# A nanobody against a Mut7-C RNAse domain-containing protein

The starting design was a 125-residue nanobody directed at a Mut7-C RNAse domain-containing protein. Nothing was measured in a laboratory: all structures and outcomes were computed.

Target: MTKIIVDGMLGNVAKWLRLLGIDTYYERDLEDDKLIELASKYNAILITGDEELSFKAFRKNIKVILLKNKLTKKSMIKKVLSELNINKNNLEIGSRCIRCNNLLKPIDKNLISNKLPKKIIENNDEFWYCDKCDKIYWYGSHWRNIEKELNEILA

Starting nanobody: QVQLVESGGGVVQTGDSLMLSCTVSGHTVSSLSVGWFRQTPRKQREFVAAIRRVLSTKIYGNSVKGRFTVSRDNAKNMVYLRMNSLKPEDTAVYFCAVSEGFLPDGRSPDDYDYWGQGTQVTVSS

The predicted pose of the binder on its target:
């Protein structure tokens, strides 16, 4: 499995890659030297919009995907998928926590019925949770908006 | 080419259970939206069940909710419809369908890209 590290300035890119189910390491405010150290340690591909960081990483034999600032978010994601040779038809969309990258686990509705508004419990039969973030996920209205954007990205 | 082949249909009695299978080739089923529909003569295809691509969320038609279960086996690249407590009203040709995209609604036949040939289920009184 290819490991991916995203530059702290590309938080939206990291979020979208996690939404697509891609294992994506991201921490806000890491220094450039630490990003290079982690990429080297884990043999990871570094994703950045910073040309200077890209050059430094390349000189240390780290594979880099440079996302220039003129690209739209949609174009940035398409470029990442293409350069990673990710088959868009093999994505497990929604499988990961967007906050911490952890894989989500199914959870019985009965175990969480008092933790969410009654309307959400009544309108949904299936729920998932991130055991590290203690956050509950379900297929709600925000996913329908996200799907419209994903249709354009995956087209 | 994505191809779908349904199997497991037949003649059963009221109250019986039956499991339909759909073999998917040419695509990884885990990354597809999956649907089951049924059709009787002179009627439009009726929505039975679906698995969304996002979170693998399951949807059921009102007439089958609580009796039918949709599932998939990613290792075998197969889709299943377990039908319990069958009634004569469930008599139909059952079709599996898949979409490479996201289901805008999931309940409309127009949401799906590829269809199987169908398998007959007949429920006797």
């Amino acid at each position: 499995m290819t490991k991916i590290i995203v530059d702290g300035m590309l938080g939206n890119v990291a979020k979208w890659l996690r939404l697509l189910g891609i294992d994506t390491y991201y921490e806000r405010d890491l220094e450039d030297d630490k990003l290079i150290e982690l990429a080297s340690k884990y043999n990871a591909i570094l994703i950045t919009g910073d040309e200077e960081l890209s050059f430094k990483a390349f000189r240390k034999n780290i594979k880099v995907i440079l996302l220039k600032n003129k690209l739209t978010k949609k174009s940035m994601i398409k470029k990442v998928l293409s350069e990673l040779n990710i088959n868009k038809n093999n994505l497990e969309i929604g499988s990961r926590c967007i906050r911490c990258n952890n894989l989500l686990k199914p959870i019985d509705k009965n175990l969480i019925s008092n933790k969410l508004p009654k309307k959400i419990i009544e309108n949904n039969d299936e729920f998932w949770y991130c055991d590290k973030c203690d956050k509950i996920y379900w297929y709600g209205s925000h996913w329908r908006n996200i799907e419209k954007e994903l249709n354009e990205i995956l087209a | 080419q994505v191809q779908l082949v349904e199997s497991g249909g037949g003649v059963v009695q009221t109250g019986d259970s039956l499991m339909l299978s759909c073999t998917v080739s040419g695509h990884t089923v885990s990354s597809l939206s999956v649907g089951w529909f049924r059709q009787t003569p002179r009627k439009q295809r009726e929505f039975v069940a679906a698995i969304r691509r996002v979170l693998s969320t399951k949807i059921y038609g009102n007439s089958v909710k609580g009796r039918f279960t949709v599932s998939r086996d990613n290792a075998k690249n197969m889709v299943y419809l377990r039908m319990n407590s069958l009634k004569p009203e469930d008599t139909a040709v059952y079709f599996c369908a898949v979409s490479e995209g996201f289901l805008p609604d999931g309940r409309s036949p127009d949401d799906y890209d590829y269809w199987g040939q169908g398998t007959q289920v007949t429920v006797s009184s």

Residues are numbered sequentially along each chain, not by an antibody scheme.

The binder's CDR1 lay against the target loop carrying Asn89 and Asn90. CDR2 reached from the backbone of target Ile93 across an aromatic surface including Trp128, Tyr139 and Trp143. CDR3 rested on the target helix running through Glu147 and Leu154, while binder Lys58 and Lys65 formed salt bridges with target Glu126 and Asp125, respectively.

Each mutant was built on the best design so far, called the template, and its substitutions were carried forward only if it became the new template.

## 1. Binder positions 52, 53 and 102

The first mutant changed arginine 52 to aspartate, arginine 53 to methionine and phenylalanine 102 to leucine. Arg52 had hydrogen-bonded to target Tyr139, Arg53 had grazed the surface, and Phe102 had covered target Ile93, Glu147, Leu150, Asn151 and Leu154.

Given these substitutions, the model expected greatly diminished binding. No reliable complex emerged. Aspartate may have been too short to replace arginine, and unwelcome near target Glu147.

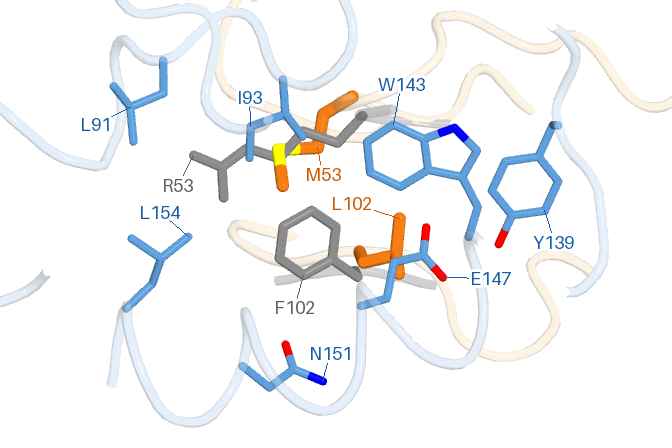
Phenylalanine 102 to leucine and arginine 53 to methionine near target Ile93 and Glu147, overlaid on the template's pose, with old side chains gray, new ones orange and target residues blue. The close-ups each come from a single predicted structure, whose polar contacts are dashed; a bond that most other predictions lack is treated as absent in the text.

## 2. Binder positions 53, 102 and 103

Here arginine 53 went to lysine, phenylalanine 102 to tryptophan and leucine 103 to valine. Phe102 had supplied the main helix contact, whereas Leu103 had only brushed target Glu147.

In this binder, the substitutions sharply reduced predicted binding. Its placement was uncertain. Tryptophan may have been too bulky, though either accompanying change could have been responsible.

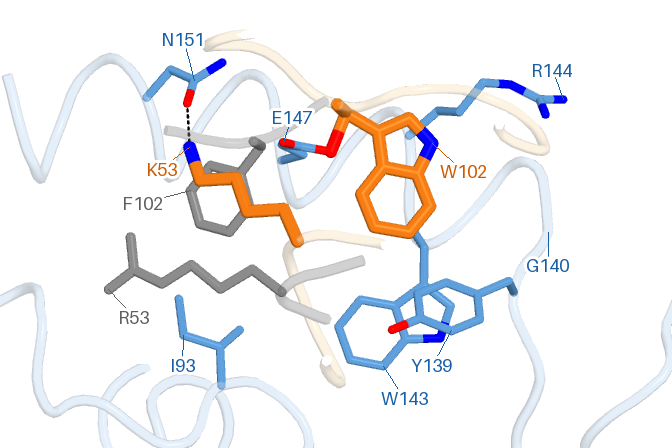
Phenylalanine 102 to tryptophan and arginine 53 to lysine, with target Ile93, Trp143 and Glu147.

## 3. Binder positions 30, 31 and 52

This mutant changed serine 30 to aspartate, serine 31 to arginine and arginine 52 to proline. Ser30 had skimmed target Glu92, Ser31 had hydrogen-bonded to the backbone of target Asn89 and Asn90, and Arg52 to target Tyr139.

Carrying these changes, the nanobody was probably a far weaker binder than the template. It could not be docked convincingly. Aspartate might have repelled Glu92, and proline could not donate arginine's hydrogen bond.

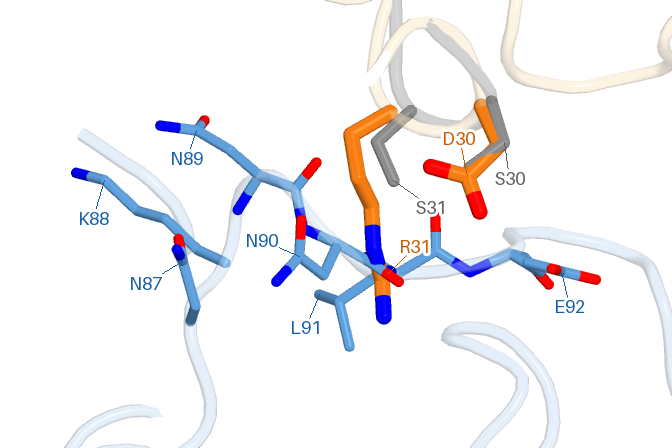
Serine 31 to arginine and serine 30 to aspartate beside target Asn89, Asn90 and Glu92, overlaid on the template's pose.

## 4. Binder positions 28, 55 and 58

The substitutions were threonine 28 to leucine, leucine 55 to lysine and lysine 58 to tyrosine. Thr28 had been peripheral. Leu55 had shared a backbone hydrogen bond with target Ile93 and nestled against target Gly94, Trp128 and Trp138. Lys58 had paired with target Glu126.

Relative to the template, the combination was likely very detrimental to binding. No dependable pose resulted. Putting a charge among aromatic rings while removing a salt bridge was plausibly costly.

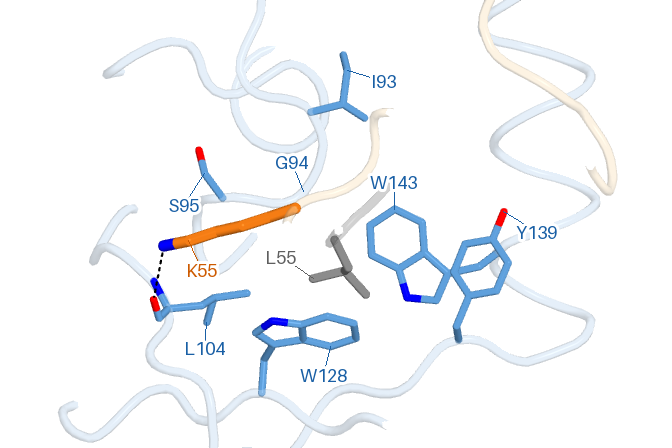
Leucine 55 to lysine, with target Ile93, Trp128, Tyr139 and Trp143.

## 5. Binder positions 28, 53 and 102

Next came threonine 28 to arginine, arginine 53 to lysine and phenylalanine 102 to valine. Of the old residues, only Phe102, against the target helix, had made substantial contact.

With these substitutions, the model anticipated much poorer binding. The interface could not be reliably modelled. Valine may have underfilled the helix patch, but this mutant also shared Lys53 with mutant 2, leaving the cause open.

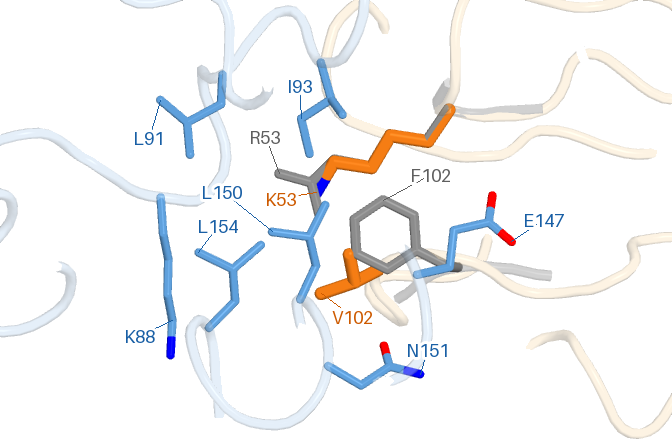
Phenylalanine 102 to valine and arginine 53 to lysine near target Ile93, Leu150 and Leu154, overlaid on the template's pose.

## 6. Binder positions 52, 55 and 57

Within CDR2, arginine 52 became lysine, leucine 55 became isoleucine and threonine 57 became lysine. Arg52 and Thr57 had both touched target Tyr139, and Leu55 had sat beside target Trp128.

These changes lowered predicted binding severely, and the nanobody found no settled position. Two were conservative, suggesting that shape might matter here as well as charge or hydrophobicity, although Lys57 alone could have explained the loss.

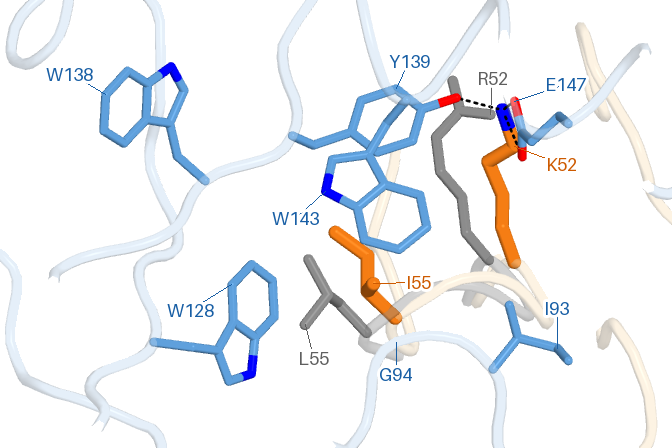
Leucine 55 to isoleucine and arginine 52 to lysine, with target Trp128, Tyr139 and Glu147.

## 7. Binder positions 30, 54 and 100

This mutant changed serine 30 to lysine, valine 54 to isoleucine and glutamate 100 to phenylalanine. Ser30 had been at the edge of target Glu92, Val54 had rested on target Tyr139, Trp143 and Glu147, and Glu100 had lacked a lasting contact.

So altered, the nanobody was probably a stronger binder and became the template. Lys30 formed a salt bridge with Glu92 and a hydrogen bond to the backbone of target Asn90. Ile54 kept valine's partners, and Phe100 made no persistent contact. Charge pairing and fuller packing may have outweighed the loss of binder His27 and Ser31 interactions with target Asn89, and of Arg52's bond to Tyr139.

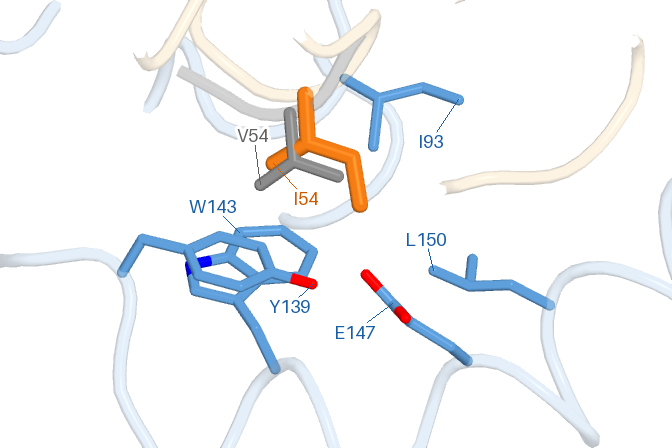
Valine 54 to isoleucine, with target Tyr139, Trp143 and Glu147.

## 8. Binder positions 57, 102 and 103

Here threonine 57 went to methionine, phenylalanine 102 to tyrosine and leucine 103 to methionine. Thr57 had lain on target Trp128 and Tyr139, Phe102 on target Ile93 and the helix, and Leu103 at the margin.

Compared with the template, this set was likely detrimental to binding. Met57 kept threonine's partners and Met103 stayed marginal, but Tyr102 moved toward target Glu147 and Lys148. Binder Arg52 gained bonds to Tyr139 and Glu147, while Ile54 left Tyr139 and Lys58 lost its salt bridge. Uncovering the target's hydrophobic Ile93, Leu150 and Leu154 may have contributed.

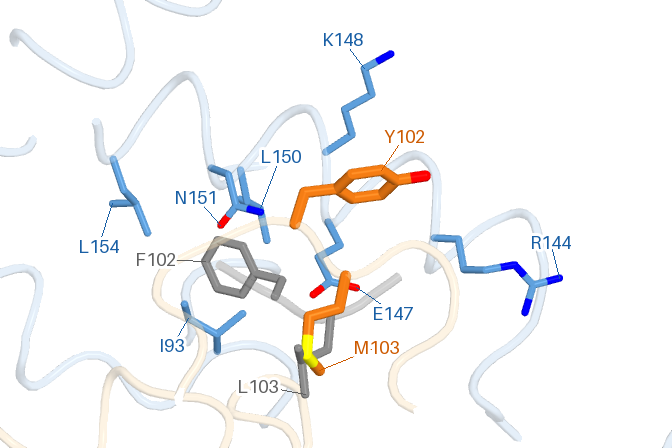
Phenylalanine 102 to tyrosine and leucine 103 to methionine, with target Glu147, Lys148 and Leu150.

## 9. Binder positions 57, 101 and 102

Threonine 57 to methionine and phenylalanine 102 to tyrosine were now joined by glycine 101 to asparagine. Thr57 and Phe102 had sat as before, and Gly101 had grazed target Asn151.

Given this combination, the model expected improved binding, and the mutant became the template. Met57 again lay on target Trp128 and Tyr139, Tyr102 met target Lys88 and Leu154, and Asn101 had no stable partner. Binder Ser31 and Arg52 regained their bonds to target Asn89 and Tyr139, while Lys30 released target Asn90. The contrast with mutant 8 pointed to gaining Asn101, keeping Leu103, or both, perhaps through CDR3's shape.

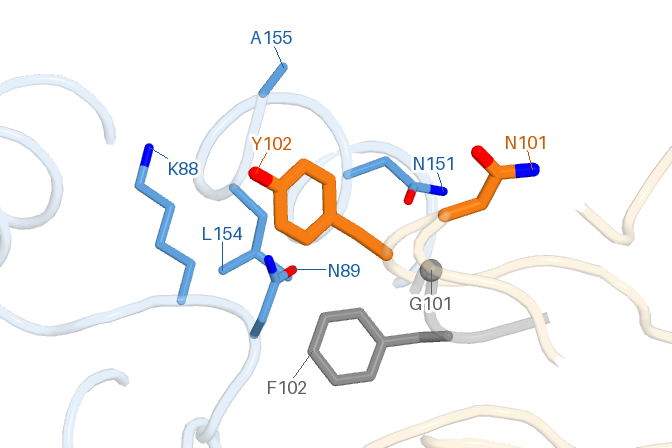
Phenylalanine 102 to tyrosine and glycine 101 to asparagine near target Lys88, Asn151 and Leu154, with the earlier binder overlaid on the mutant's pose.

## 10. Binder positions 28, 54 and 55

The substitutions were threonine 28 to arginine, isoleucine 54 to arginine and leucine 55 to phenylalanine. Thr28 had brushed target Asn90, while Ile54 and Leu55 had both pressed against target Tyr139 and Trp143.

In this binder, the changes cut predicted binding drastically. No trustworthy arrangement appeared. The aromatic surface may have lacked room for the two larger side chains.

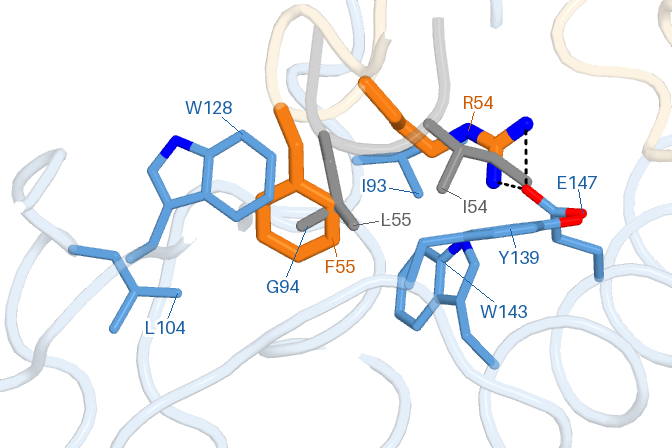
Leucine 55 to phenylalanine and isoleucine 54 to arginine, with target Trp128, Tyr139 and Trp143.

## 11. Binder positions 31, 54 and 56

This mutant changed serine 31 to glycine, isoleucine 54 to alanine and serine 56 to glycine. Ser31 had bonded to the backbone of target Asn89, Ile54 had covered target Tyr139 and Trp143, and Ser56 had skimmed target Glu126.

With these smaller residues, it was probably a much weaker binder. Its orientation remained unresolved. Trimming side chains presumably sacrificed packing, and the glycines may have loosened both loops.

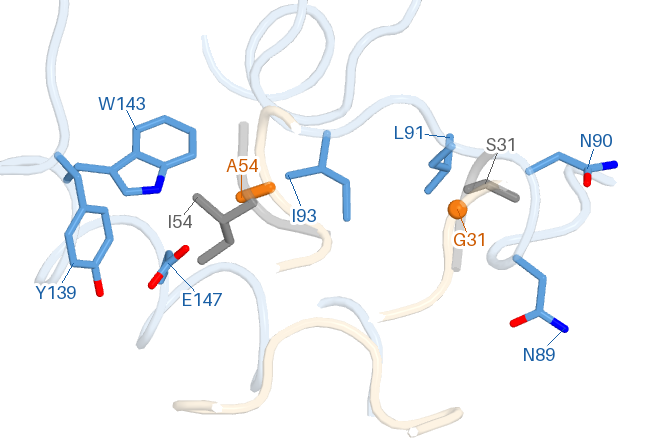
Isoleucine 54 to alanine and serine 31 to glycine, with target Asn89, Tyr139 and Trp143.

## 12. Binder positions 33, 99 and 108

Next, serine 33 went to alanine, serine 99 to glycine and serine 108 to asparagine. None had maintained contact with the target.

Relative to the template, the trio was likely beneficial for binding and was carried forward. The new residues made no steady contact either. However, binder Asn101 now hydrogen-bonded to target Asn89 through backbone and side chain, and His27 returned to Asn89. Binder Arg53 stopped leaning on Asn89, and Tyr102 left target Lys88 and Leu154. The effect was presumably indirect, through loop conformation.

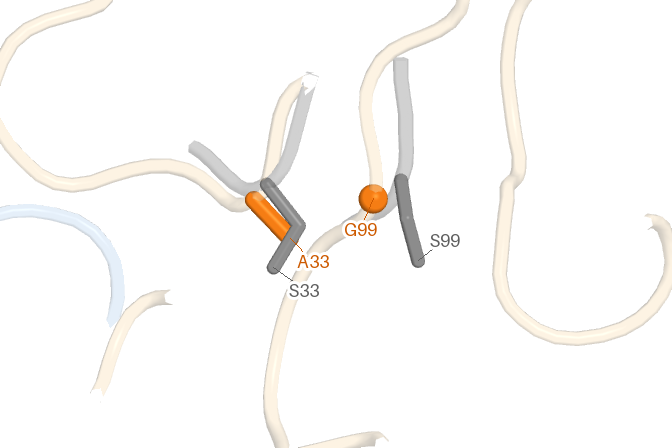
Serine 33 to alanine and serine 99 to glycine, with no target residue near enough to be drawn.

## 13. Binder positions 27, 53 and 54

The substitutions were histidine 27 to arginine, arginine 53 to glutamine and isoleucine 54 to leucine. His27 had rested on target Asn89, Arg53 had by now hydrogen-bonded to the backbone of target Lys88 and Leu91, and Ile54 had contacted target Tyr139, Trp143 and Glu147.

For this mutant, the model expected greatly diminished binding. Leu54 kept those contacts, but Arg27 and Gln53 only grazed the target, and binder Ser31 and Asn101 lost their bonds to Asn89. A weakened grip on that loop seemed the likeliest cause.

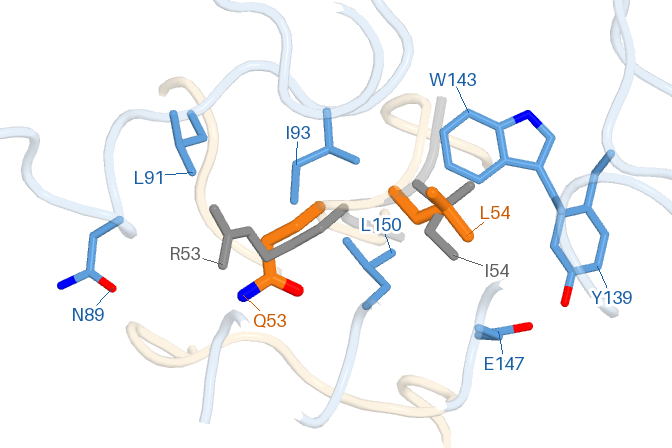
Isoleucine 54 to leucine and arginine 53 to glutamine, with target Leu91, Tyr139 and Trp143.

## 14. Binder positions 28, 52 and 101

Here threonine 28 became valine, arginine 52 became tyrosine and asparagine 101 became histidine. Thr28 had been marginal, Arg52 had bonded to target Tyr139 and formed a salt bridge with target Glu147, and Asn101 had held target Asn89.

Together, these substitutions markedly reduced predicted binding. The nanobody shifted: Tyr52 lay against Tyr139 without arginine's polar bonds, Val28 stayed marginal and His101 merely brushed target Asn151. Binder His27 and Ser31 lost the target loop. New contacts, including binder Asn74 with the Asn89 backbone, apparently did not compensate.

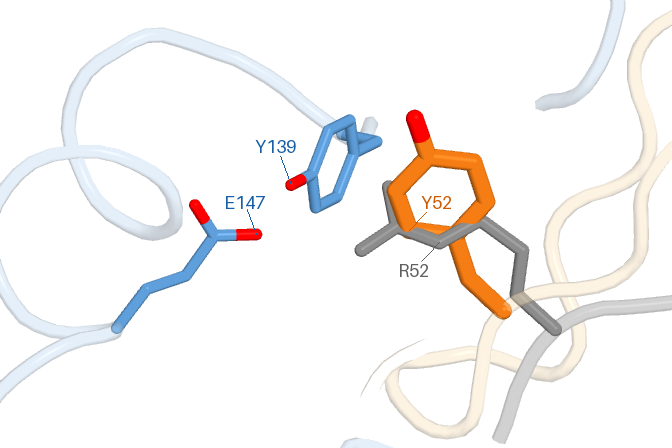
Arginine 52 to tyrosine, with target Tyr139 and Glu147.

## 15. Binder positions 27, 53 and 103

This mutant changed histidine 27 to serine, arginine 53 to isoleucine and leucine 103 to phenylalanine. His27 and Arg53 had engaged the target loop around Asn89. Leu103 had taken over much of Phe102's original patch, covering target Ile93, Leu150, Asn151 and Leu154.

Carrying these changes, the nanobody was probably a far weaker binder. No credible binding mode emerged. Isoleucine could not reproduce arginine's hydrogen bonds, and phenylalanine may have crowded the patch.

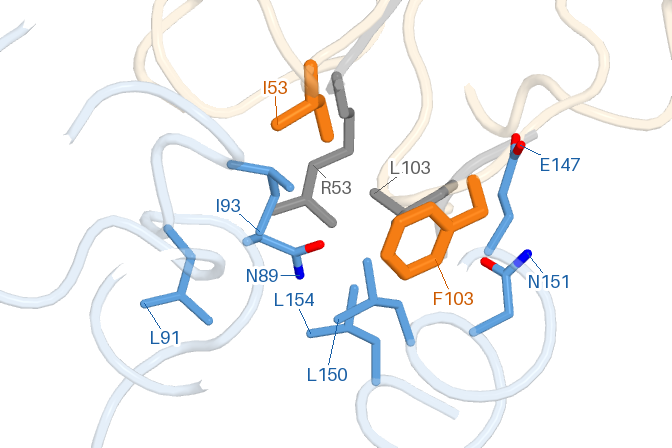
Leucine 103 to phenylalanine and arginine 53 to isoleucine near target Leu91, Ile93 and Leu150, overlaid on the template's pose.

## 16. Binder positions 31, 32 and 57

The substitutions were serine 31 to phenylalanine, leucine 32 to asparagine and methionine 57 to alanine. Ser31 had bonded to the backbone of target Asn89, Leu32 had grazed that residue, and Met57 had spanned target Trp128 and Tyr139.

Against the template, this set was likely highly detrimental to binding. The pose moved, leaving Phe31 without a lasting partner, Asn32 peripheral and Ala57 touching only Trp128. Binder Arg52 lost its bonds to target Tyr139 and Glu147, although Tyr102 regained target Leu154. Phenylalanine may have been unable to fit where serine had.

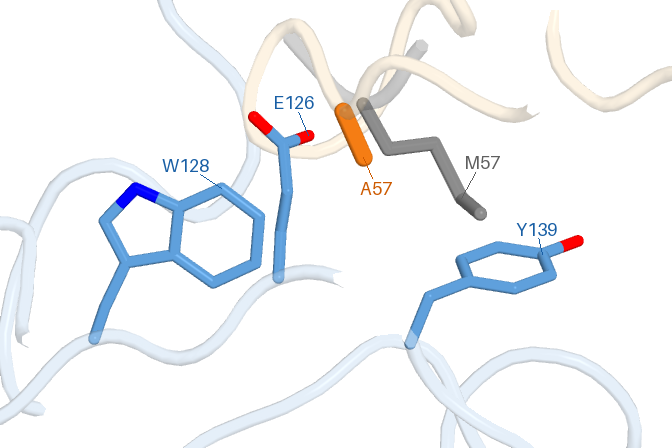
Methionine 57 to alanine, with target Glu126, Trp128 and Tyr139.

## The resulting design

The best design was mutant 12, which also carried the substitutions of mutants 7 and 9. It was predicted to bind far better than the start, with a confidently modelled interface.

Final nanobody: QVQLVESGGGVVQTGDSLMLSCTVSGHTVKSLAVGWFRQTPRKQREFVAAIRRILSMKIYGNSVKGRFTVSRDNAKNMVYLRMNSLKPEDTAVYFCAVGFNYLPDGRNPDDYDYWGQGTQVTVSS

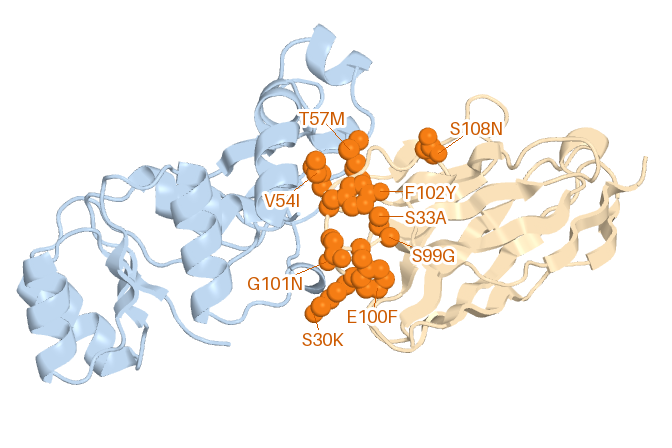
The whole final complex, with the target pale blue, the binder pale orange and side chains differing from the start as orange spheres.

## What the predictions favored

Because substitutions always came in groups, these preferences are inferences.

On the target's aromatic surface, the predictions favored medium-sized hydrophobic side chains: binder Ile54 and Leu55 against Tyr139 and Trp143, and Met57 across Trp128 and Tyr139. Leu55 also kept its backbone bond to target Ile93. The target patch of Ile93, Leu150 and Leu154 suited hydrophobic cover, first from binder Phe102 and finally from Leu103.

The target's Lys88 to Leu91 loop called for hydrogen bonds, supplied by a small Ser31, a long Arg53 and Asn101, with binder His27 and Phe100 resting against target Asn89. Acidic target residues favored positive partners: binder Lys30 for Glu92, Arg52 for Glu147 and Lys65 for Asp125.

The changes to avoid were replacing binder Ser31, Arg52, Arg53 or Leu55, and putting a charged or tiny residue at 54, since every mutant containing one was predicted to bind far worse. Positions away from the interface remained worth exploring, apparently because they shaped the loops that made contact.